The starting design was a 122-residue nanobody with no reliably predicted position on its target, the ABM domain of the uncharacterized Synechocystis protein sll1783. Every structure and binding outcome here was computed, and none was measured.

Target sequence: IVVAGNIKVKPDKKEEFIALSQTFIEPSRSEPGCISYSFYEDETEDNSFLFFEVWRNRAALDYHFQTPYFHEFVEKSPDLLAKPAEIKI

Starting nanobody: EVQLVESGGGLVQPGGSLTLSCAASGSTVRDYATAWYRQAPGKKRELVAGIDIAGYTKYMDSVKGRFTISRDNAKNSVYLQMNSLRAEDTAVYYCAAGNILGLESEDDMDYWGQGTLVTVSS

This is the structural model for those sequences.
Amino acid sequence: IVVAGNIKVKPDKKEEFIALSQTFIEPSRSEPGCISYSFYEDETEDNSFLFFEVWRNRAALDYHFQTPYFHEFVEKSPDLLAKPAEIKI
Amino acid sequence: EVQLVESGGGLVQPGGSLTLSCAASGSTVRDYATAWYRQAPGKKRELVAGIDIAGYTKYMDSVKGRFTISRDNAKNSVYLQMNSLRAEDTAVYYCAAGNILGLESEDDMDYWGQGTLVTVSS
Repeated sequence: IVVAGNIKVKPDKKEEFIALSQTFIEPSRSEPGCISYSFYEDETEDNSFLFFEVWRNRAALDYHFQTPYFHEFVEKSPDLLAKPAEIKI
Repeated sequence: EVQLVESGGGLVQPGGSLTLSCAASGSTVRDYATAWYRQAPGKKRELVAGIDIAGYTKYMDSVKGRFTISRDNAKNSVYLQMNSLRAEDTAVYYCAAGNILGLESEDDMDYWGQGTLVTVSS
């Protein structure tokens, strides 16, 4: 299963967002159901980022959604993001 | 194209219960954040309850403990169980869905239903 998360960060929150994101990249990659987990910045558009994820199956993705670090990201997003993260599965 | 159809609204006495349904077509409700909004006459539309793609729920403070949002992937539907209804709950209730993780703003919802009227009155 491929997941694309498109992120637009508030102009003054970019460094805080990057620091937060770095705390859950390695835990996400270490999940048994994670095939790949990548974090990119759009070089053509300020404060724009992409999470590109590959999961074995829907159960693996659902497990990821229940992790404490995913929950923390969801809780902190309103303060950091200019708009809700766009998710395509 | 995603279509959302609300049902279950009506007239109910204070203290009563209603179940609102939001039936989706054209896509699976599992892949969308879904929320109920309401608008009373002369008021701005406000989030009542939402459920994101991960299954996390959010409620406005005045409905916590009285309202429950749920998702039934097999029926491709989202429900709002409303208990202990009060006059202040009178409004048109709208189902909305978006390709988003969070439930921040109605402006981020891509699809909206037509609304169903809930009237709580003696």

Residues are numbered sequentially along each chain, not by an antibody scheme. Each design was made from, and compared with, the best one up to that point, called the parent.

## Design 1: Y56R

The edit was Y to R at position 56 in CDR2, where the unsettled starting pose left the tyrosine's contacts unknown. Predicted binding after the edit was reduced. The arginine version had no dependable pose either, so contacts could not explain the difference.

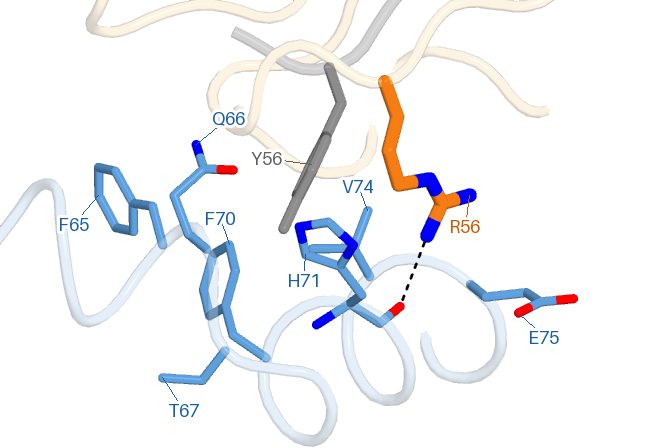
Y to R at position 56 near target F70, H71 and V74, with the old side chain gray, the new one orange and target residues blue. Dashes in these pictures mark polar contacts in a single prediction; some don't hold up in repeat predictions, and the text doesn't count them.

## Design 2: T28S, L103I, E104V

This design combined T to S at position 28 in CDR1 with L to I at position 103 and E to V at position 104 in CDR3. None of the old residues had assignable contacts. The modeled complex suggested slightly tighter binding, and this design became the parent.

A pose emerged in which binder V104 rested on target P84, while binder S28 and I103 made no consistent contact. Replacing a charge with a nonpolar group beside proline may have helped, but no edit was tested alone.

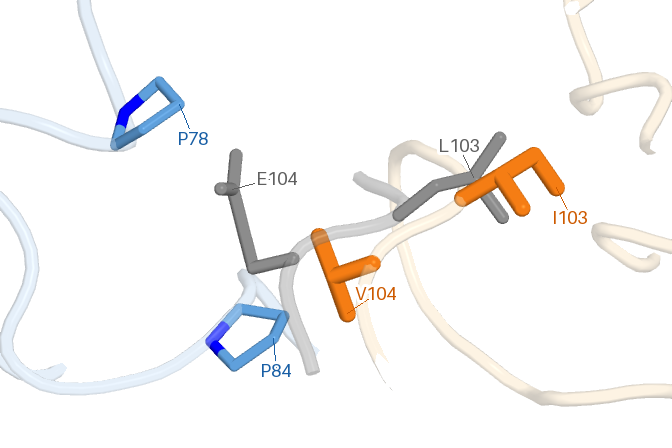
E to V at position 104 and L to I at position 103, with target P78 and P84.

## Design 3: I100V

I to V at position 100 shortened a CDR3 residue that lay against target P84. Engagement was predicted to be preserved, and the parent was kept. Valine still reached the proline, and binder L101 gained contact with target A85, so isoleucine's extra carbon appeared dispensable.

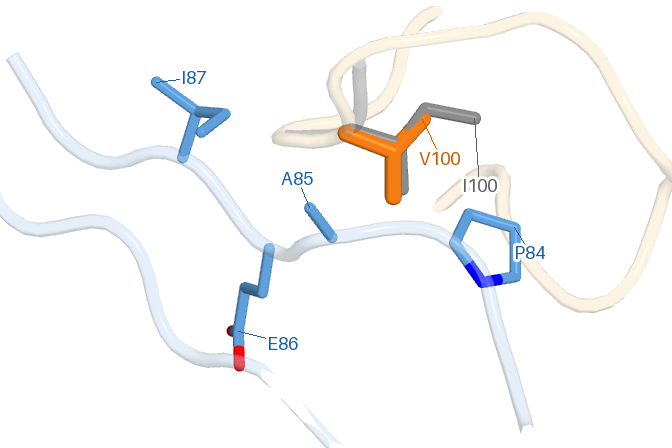
I to V at position 100, with target P84, A85, E86 and I87.

## Design 4: I53L

I to L at position 53 altered a CDR2 side chain that touched target F65. The computed effect on binding was about neutral, and the parent stayed.

Leucine met target F65 and I87. Binder A54 and L101 picked up contacts, while binder D31 and Y56 lost their packing against target I89 and H71. These changes may have cancelled out.

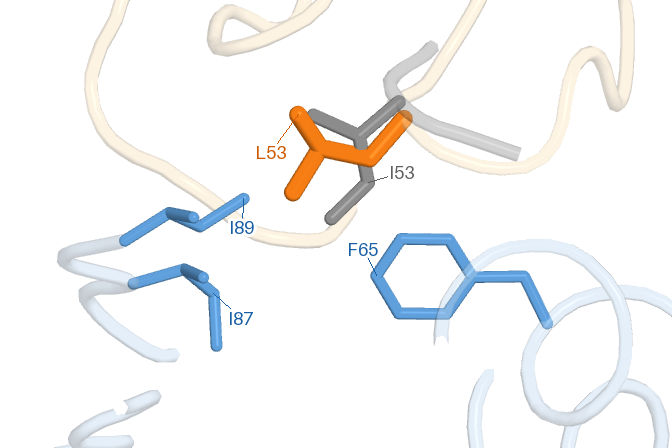
I to L at position 53, with target F65, I87 and I89.

## Design 5: V104L

V to L at position 104 lengthened the side chain resting on target P84. Predicted binding was essentially unchanged, and the edit was not kept.

Leucine reached target K83 as well as P84. CDR2 gained contacts with target F65 and F70, but a hydrogen bond to target Q66 and packing against target I89 disappeared, suggesting another even trade.

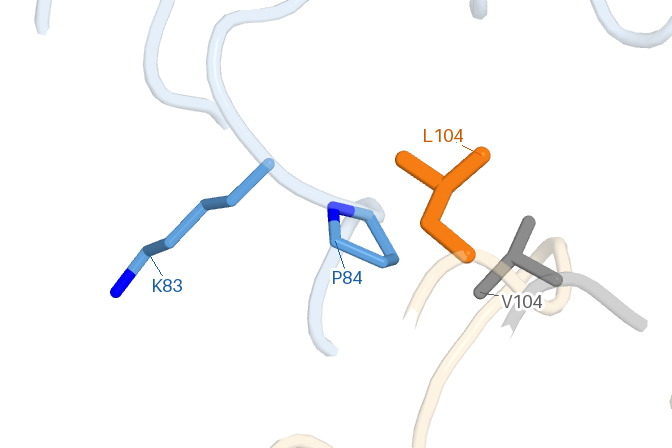
V to L at position 104, with target K83 and P84.

## Design 6: R30S, D52N, I100T

The edits were R to S at position 30, D to N at position 52 and I to T at position 100. Binder R30 had lain against target R58 and made a backbone hydrogen bond to it, despite their like charges. Binder D52 had no regular partner, and binder I100 touched target P84.

The model suggested looser binding, so the parent stood. No reliable pose remained. Losing the CDR1 packing or putting a hydroxyl beside the proline could have contributed, but the three edits could not be separated.

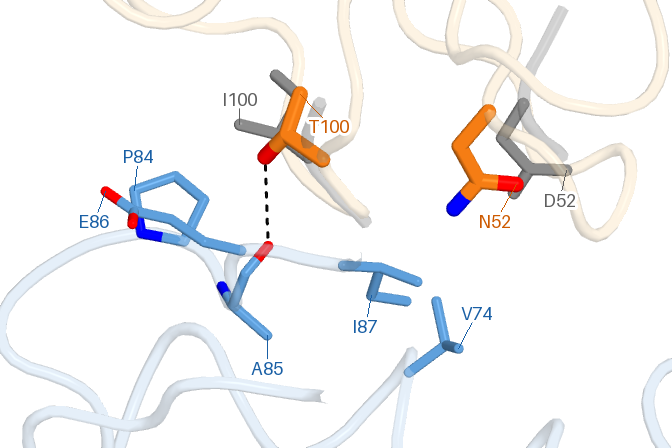
I to T at position 100 and D to N at position 52, with target V74 and P84 through I87.

## Design 7: Y56R

Y to R at position 56 was tried on the current parent, where tyrosine packed against and hydrogen-bonded to target H71. Engagement was predicted to be impaired, and the edit was dropped. The pose became uncertain. Together with design 1, this suggested that a long, positively charged side chain suited the site poorly.

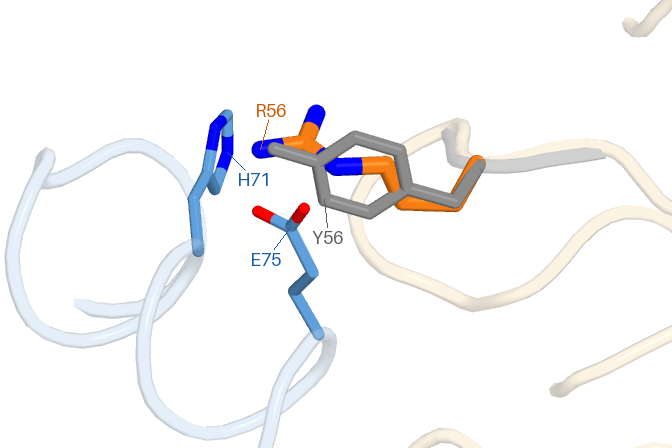
Y to R at position 56, with target H71 and E75 and the old binder overlaid on the new pose.

## Design 8: D108I

D to I at position 108 replaced a CDR3 aspartate that contacted target P84. The computed effect was a reduction in binding, and the parent was retained. The nanobody could no longer be placed with confidence. Although isoleucine can pack well against proline, the aspartate apparently supplied something beyond packing.

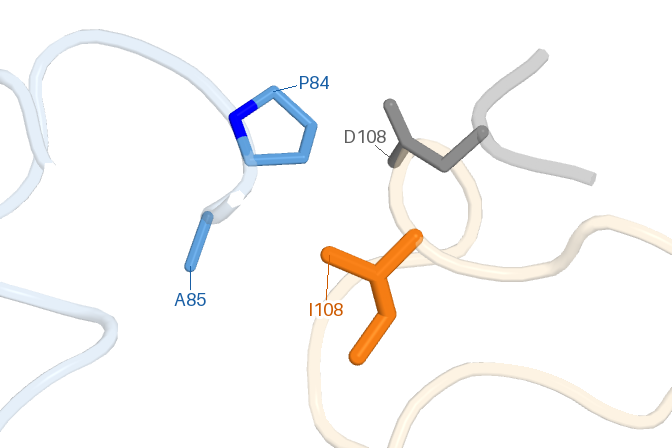
D to I at position 108, with target P84 and A85.

## Design 9: V104W

V to W at position 104 put an aromatic side chain where valine had touched only target P84. Predicted binding improved, and this design became the parent.

Tryptophan spread across target S77, P78, L81, K83 and P84. Its broad ring probably covered more of this largely nonpolar patch than valine or leucine could.

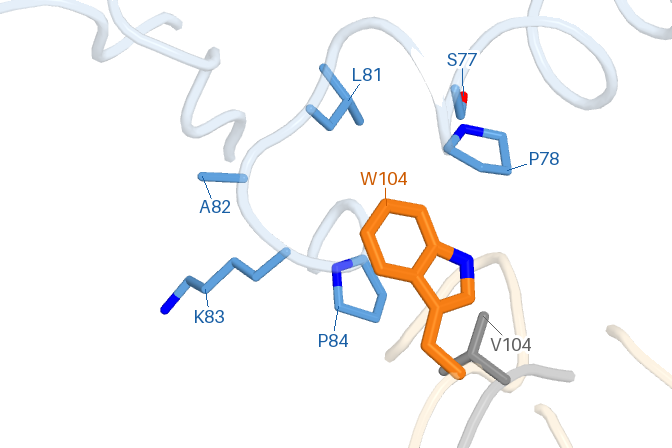
V to W at position 104, with target S77, P78 and L81 through P84.

## Design 10: D108N

D to N at position 108 changed the aspartate beside target P84 to its amide. The modeled complex suggested far looser binding, and the edit was discarded.

No dependable pose was found. Asparagine is close to aspartate in size and, like isoleucine, uncharged, so the negative charge probably mattered. The parent's contacts showed no salt bridge from this residue to the target to confirm that.

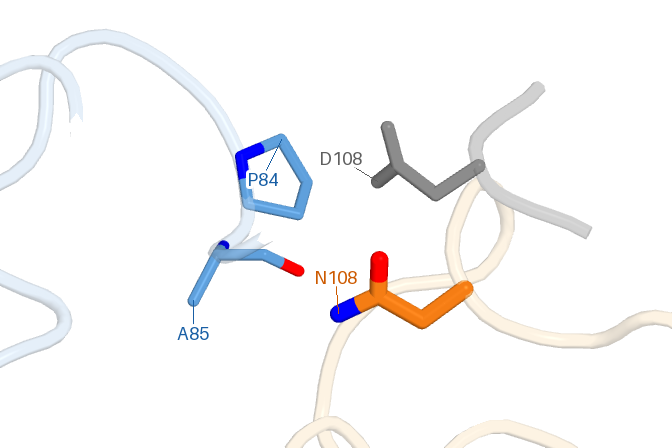
D to N at position 108, with target P84 and A85.

## Design 11: R30G, I53W, W104E

This design made R to G at position 30, I to W at position 53 and W to E at position 104. The arginine had contacted target R58 and formed a salt bridge with target D62. The isoleucine touched target F65 and I87, and the tryptophan covered the patch around target P78 and P84.

Engagement was predicted to be severely impaired, and the parent stayed. The pose was unresolved. A lost salt bridge, crowding at position 53 and a charge on a nonpolar patch were all plausible causes, but none was isolated.

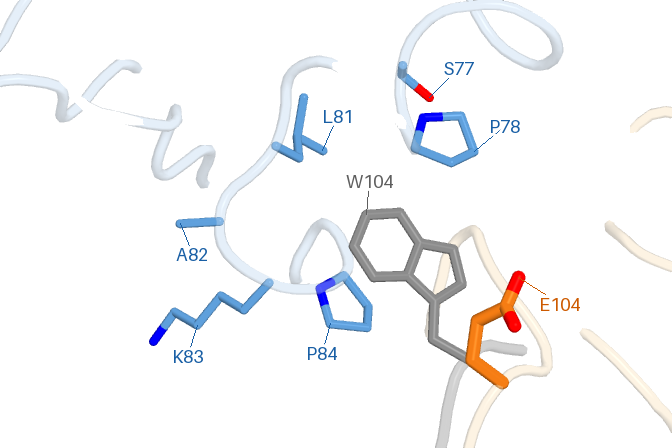
W to E at position 104, with target S77, P78 and L81 through P84.

## Design 12: Y56N

Y to N at position 56 replaced a tyrosine that hydrogen-bonded to target H71 and lay against target H71 and V74. The computed effect on binding was an improvement, making this the new parent.

Asparagine kept the hydrogen bond without the ring's packing. CDR3 also rearranged, as binder I103 took over target S77, P78 and L81 from binder W104. A compact, neutral partner for the histidine may have let the loops settle in a way that tyrosine and arginine did not.

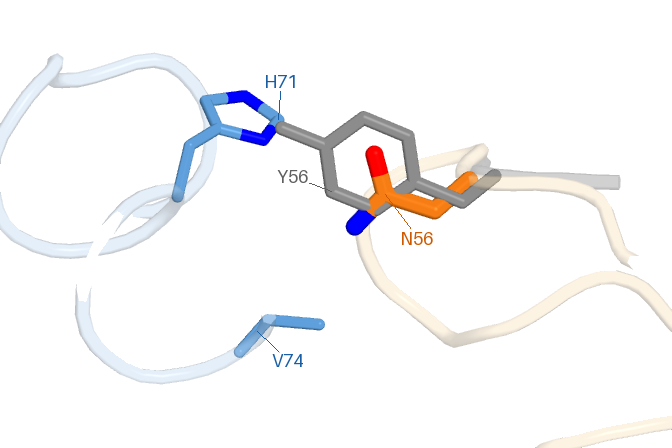
Y to N at position 56, with target H71 and V74.

## Design 13: I103A

I to A at position 103 trimmed the side chain spanning target S77, P78, L81, K83 and P84. Predicted binding was greatly reduced, and the parent was kept.

Alanine reached only target P84, while binder N99 and S105 lost their packing against target K88 and P84. Isoleucine's nonpolar bulk probably anchored the surrounding loop.

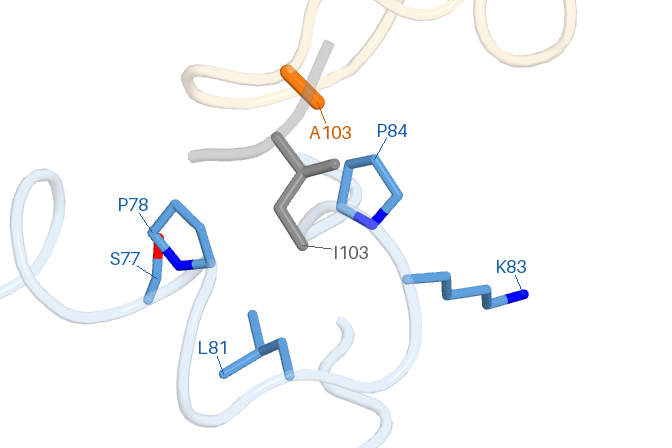
I to A at position 103, with target S77, P78, L81, K83 and P84.

## Design 14: G55S

G to S at position 55 added a side chain at a CDR2 site with no lasting target contact. The model suggested little change in binding, and the edit was not carried forward.

Serine found no steady partner either, which probably explained the tolerance. Elsewhere, binder R30 gained a salt bridge to target D62, and binder L101 lost contact with target F73.

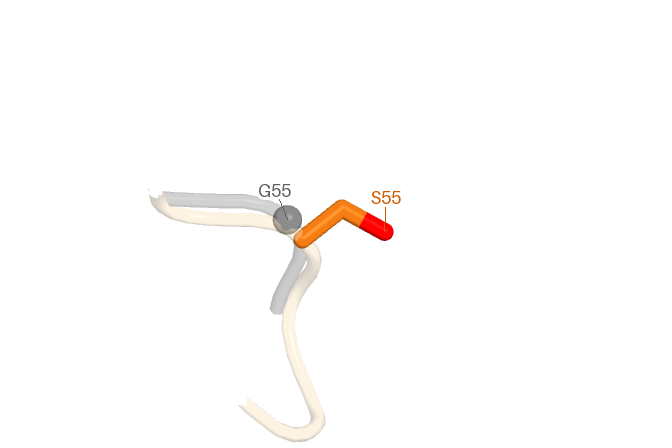
G to S at position 55, with no target residue near enough to draw.

## Design 15: I53L

I to L at position 53 was repeated, this time with isoleucine touching both target F65 and I87. Engagement was expected to be preserved, and the parent remained.

Leucine kept both contacts. Binder N99 gained a hydrogen bond to the backbone of target I87 but left target K88, and binder D31 left target I89. The site seemed to accept either aliphatic shape.

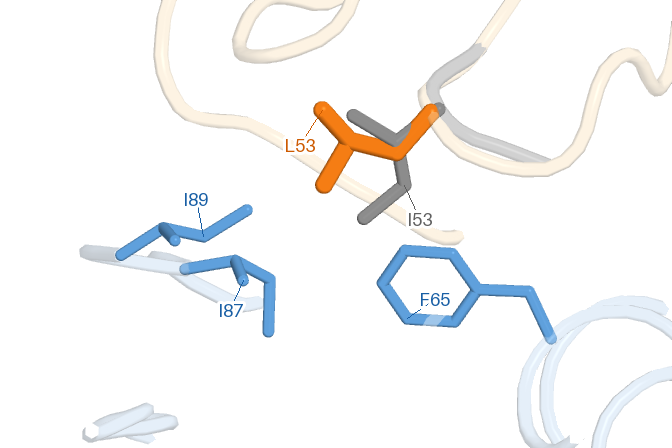
I to L at position 53, with target F65, I87 and I89.

## Design 16: I53R, N99D, I103W

The edits were I to R at position 53, N to D at position 99 and I to W at position 103. Binder I53 had touched target F65 and I87, binder N99 paired backbones with target I87 and leaned on target K88, and binder I103 covered the patch around target P78 and P84.

The computed effect was a large reduction in binding, and the parent stood. No trustworthy pose remained. New charges at the interface or excess bulk at position 103 might have been responsible, but no single edit could be blamed.

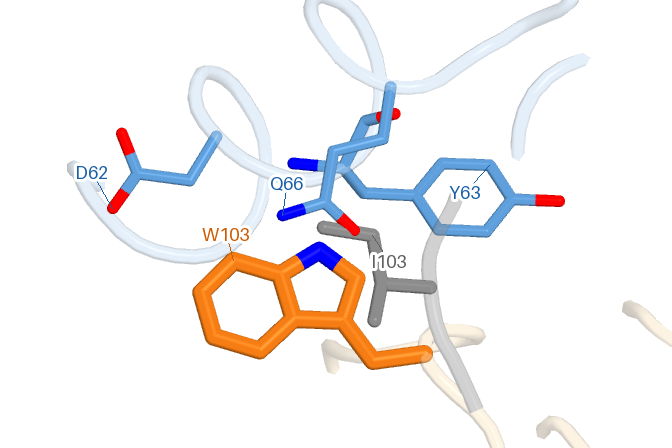
I to W at position 103, with target D62, Y63 and Q66 and the old binder overlaid on the new pose.

## Design 17: G102M

G to M at position 102 replaced a CDR3 glycine that only grazed target V74, S77 and P78. Predicted binding was slightly reduced, and the edit was dropped.

Methionine lay against target P84 and A85, binder L101 also reached target A85, and binder W104 returned to target S77 and P78. However, binder A54, N56 and L101 lost contacts with target F70, H71 and V74, respectively. The added side chain seemed to draw the binder away from that helix.

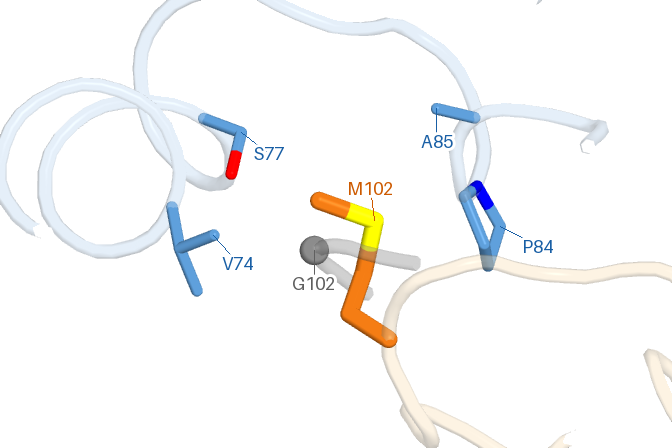
G to M at position 102, with target V74, S77, P84 and A85.

## Design 18: S105I

S to I at position 105 enlarged a CDR3 residue that sat against target P84. The modeled complex suggested much looser binding, and the parent was kept. The nanobody had no settled placement. A branched side chain may have crowded the proline, or the serine hydroxyl may have supported the loop.

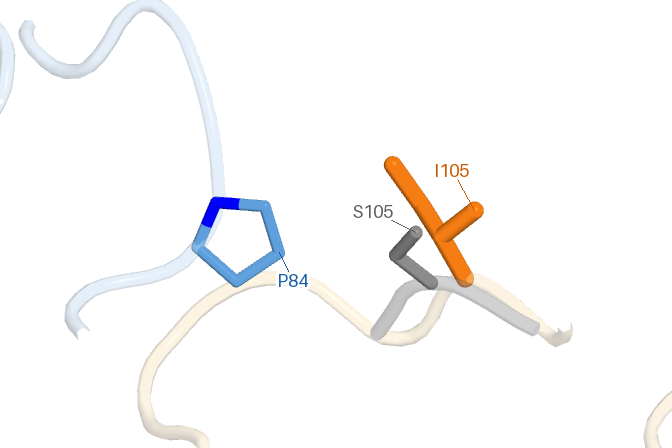
S to I at position 105, with target P84.

## Design 19: D52Y

D to Y at position 52 changed a CDR2 residue that just brushed target V74. Engagement was predicted to be strongly impaired, and the edit was not kept. The pose became unreliable. The aspartate's faint contact did not explain so large a loss, though a role in shaping the loops was possible.

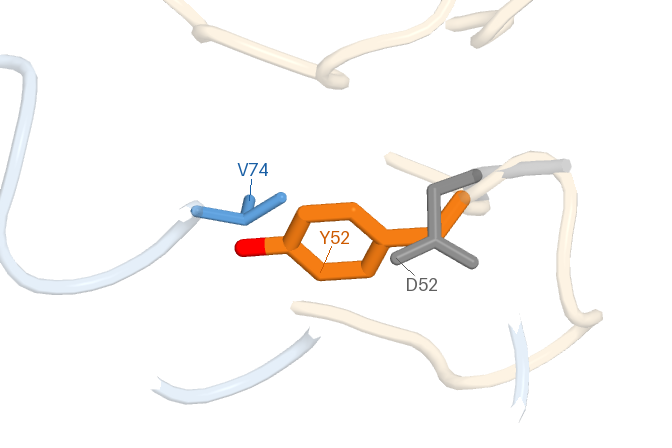
D to Y at position 52, with target V74 and the old binder overlaid on the new pose.

## The resulting binder

Design 12 was the best overall: EVQLVESGGGLVQPGGSLTLSCAASGSSVRDYATAWYRQAPGKKRELVAGIDIAGNTKYMDSVKGRFTISRDNAKNSVYLQMNSLRAEDTAVYYCAAGNILGIWSEDDMDYWGQGTLVTVSS

Relative to the start, it carried T to S at position 28, Y to N at position 56, L to I at position 103 and E to W at position 104. Its predicted binding was far better, and its interface was modeled with moderate confidence.

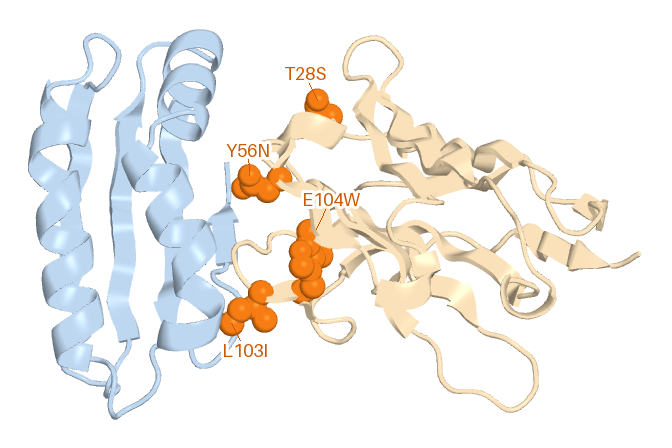
The whole final complex, with the target pale blue, the binder pale orange and side chains that differ from the start as orange spheres.

## What the target favored

The predictions favored a nonpolar CDR3 held by backbone hydrogen bonds, from binder N99 and L101 to target I87 and A85. Binder L101 lay against target F70, F73, V74 and I87, and binder I103 covered target S77, P78, L81, K83 and P84. That second patch seemed to need a substantial hydrophobic side chain, supplied earlier by binder W104. Around target P84, the models preferred isoleucine or valine at binder position 100, serine at 105 and aspartate at 108.

In CDR2, they favored isoleucine or leucine at position 53 against target F65 and I87, and a small, neutral hydrogen-bonding residue at 56 facing target H71. Binder A54 added contacts with target F65, Q66 and F70. In CDR1, R30 and D31 met target R58, the latter through a salt bridge.

On the binder, the predictions argued against arginine at 56, alanine at 103, removing the charge at 108, and bulky replacements at 52, 105 or, more mildly, 102. Charged residues at 53, 99 and 104 also looked unfavorable, but were only compared alongside other edits.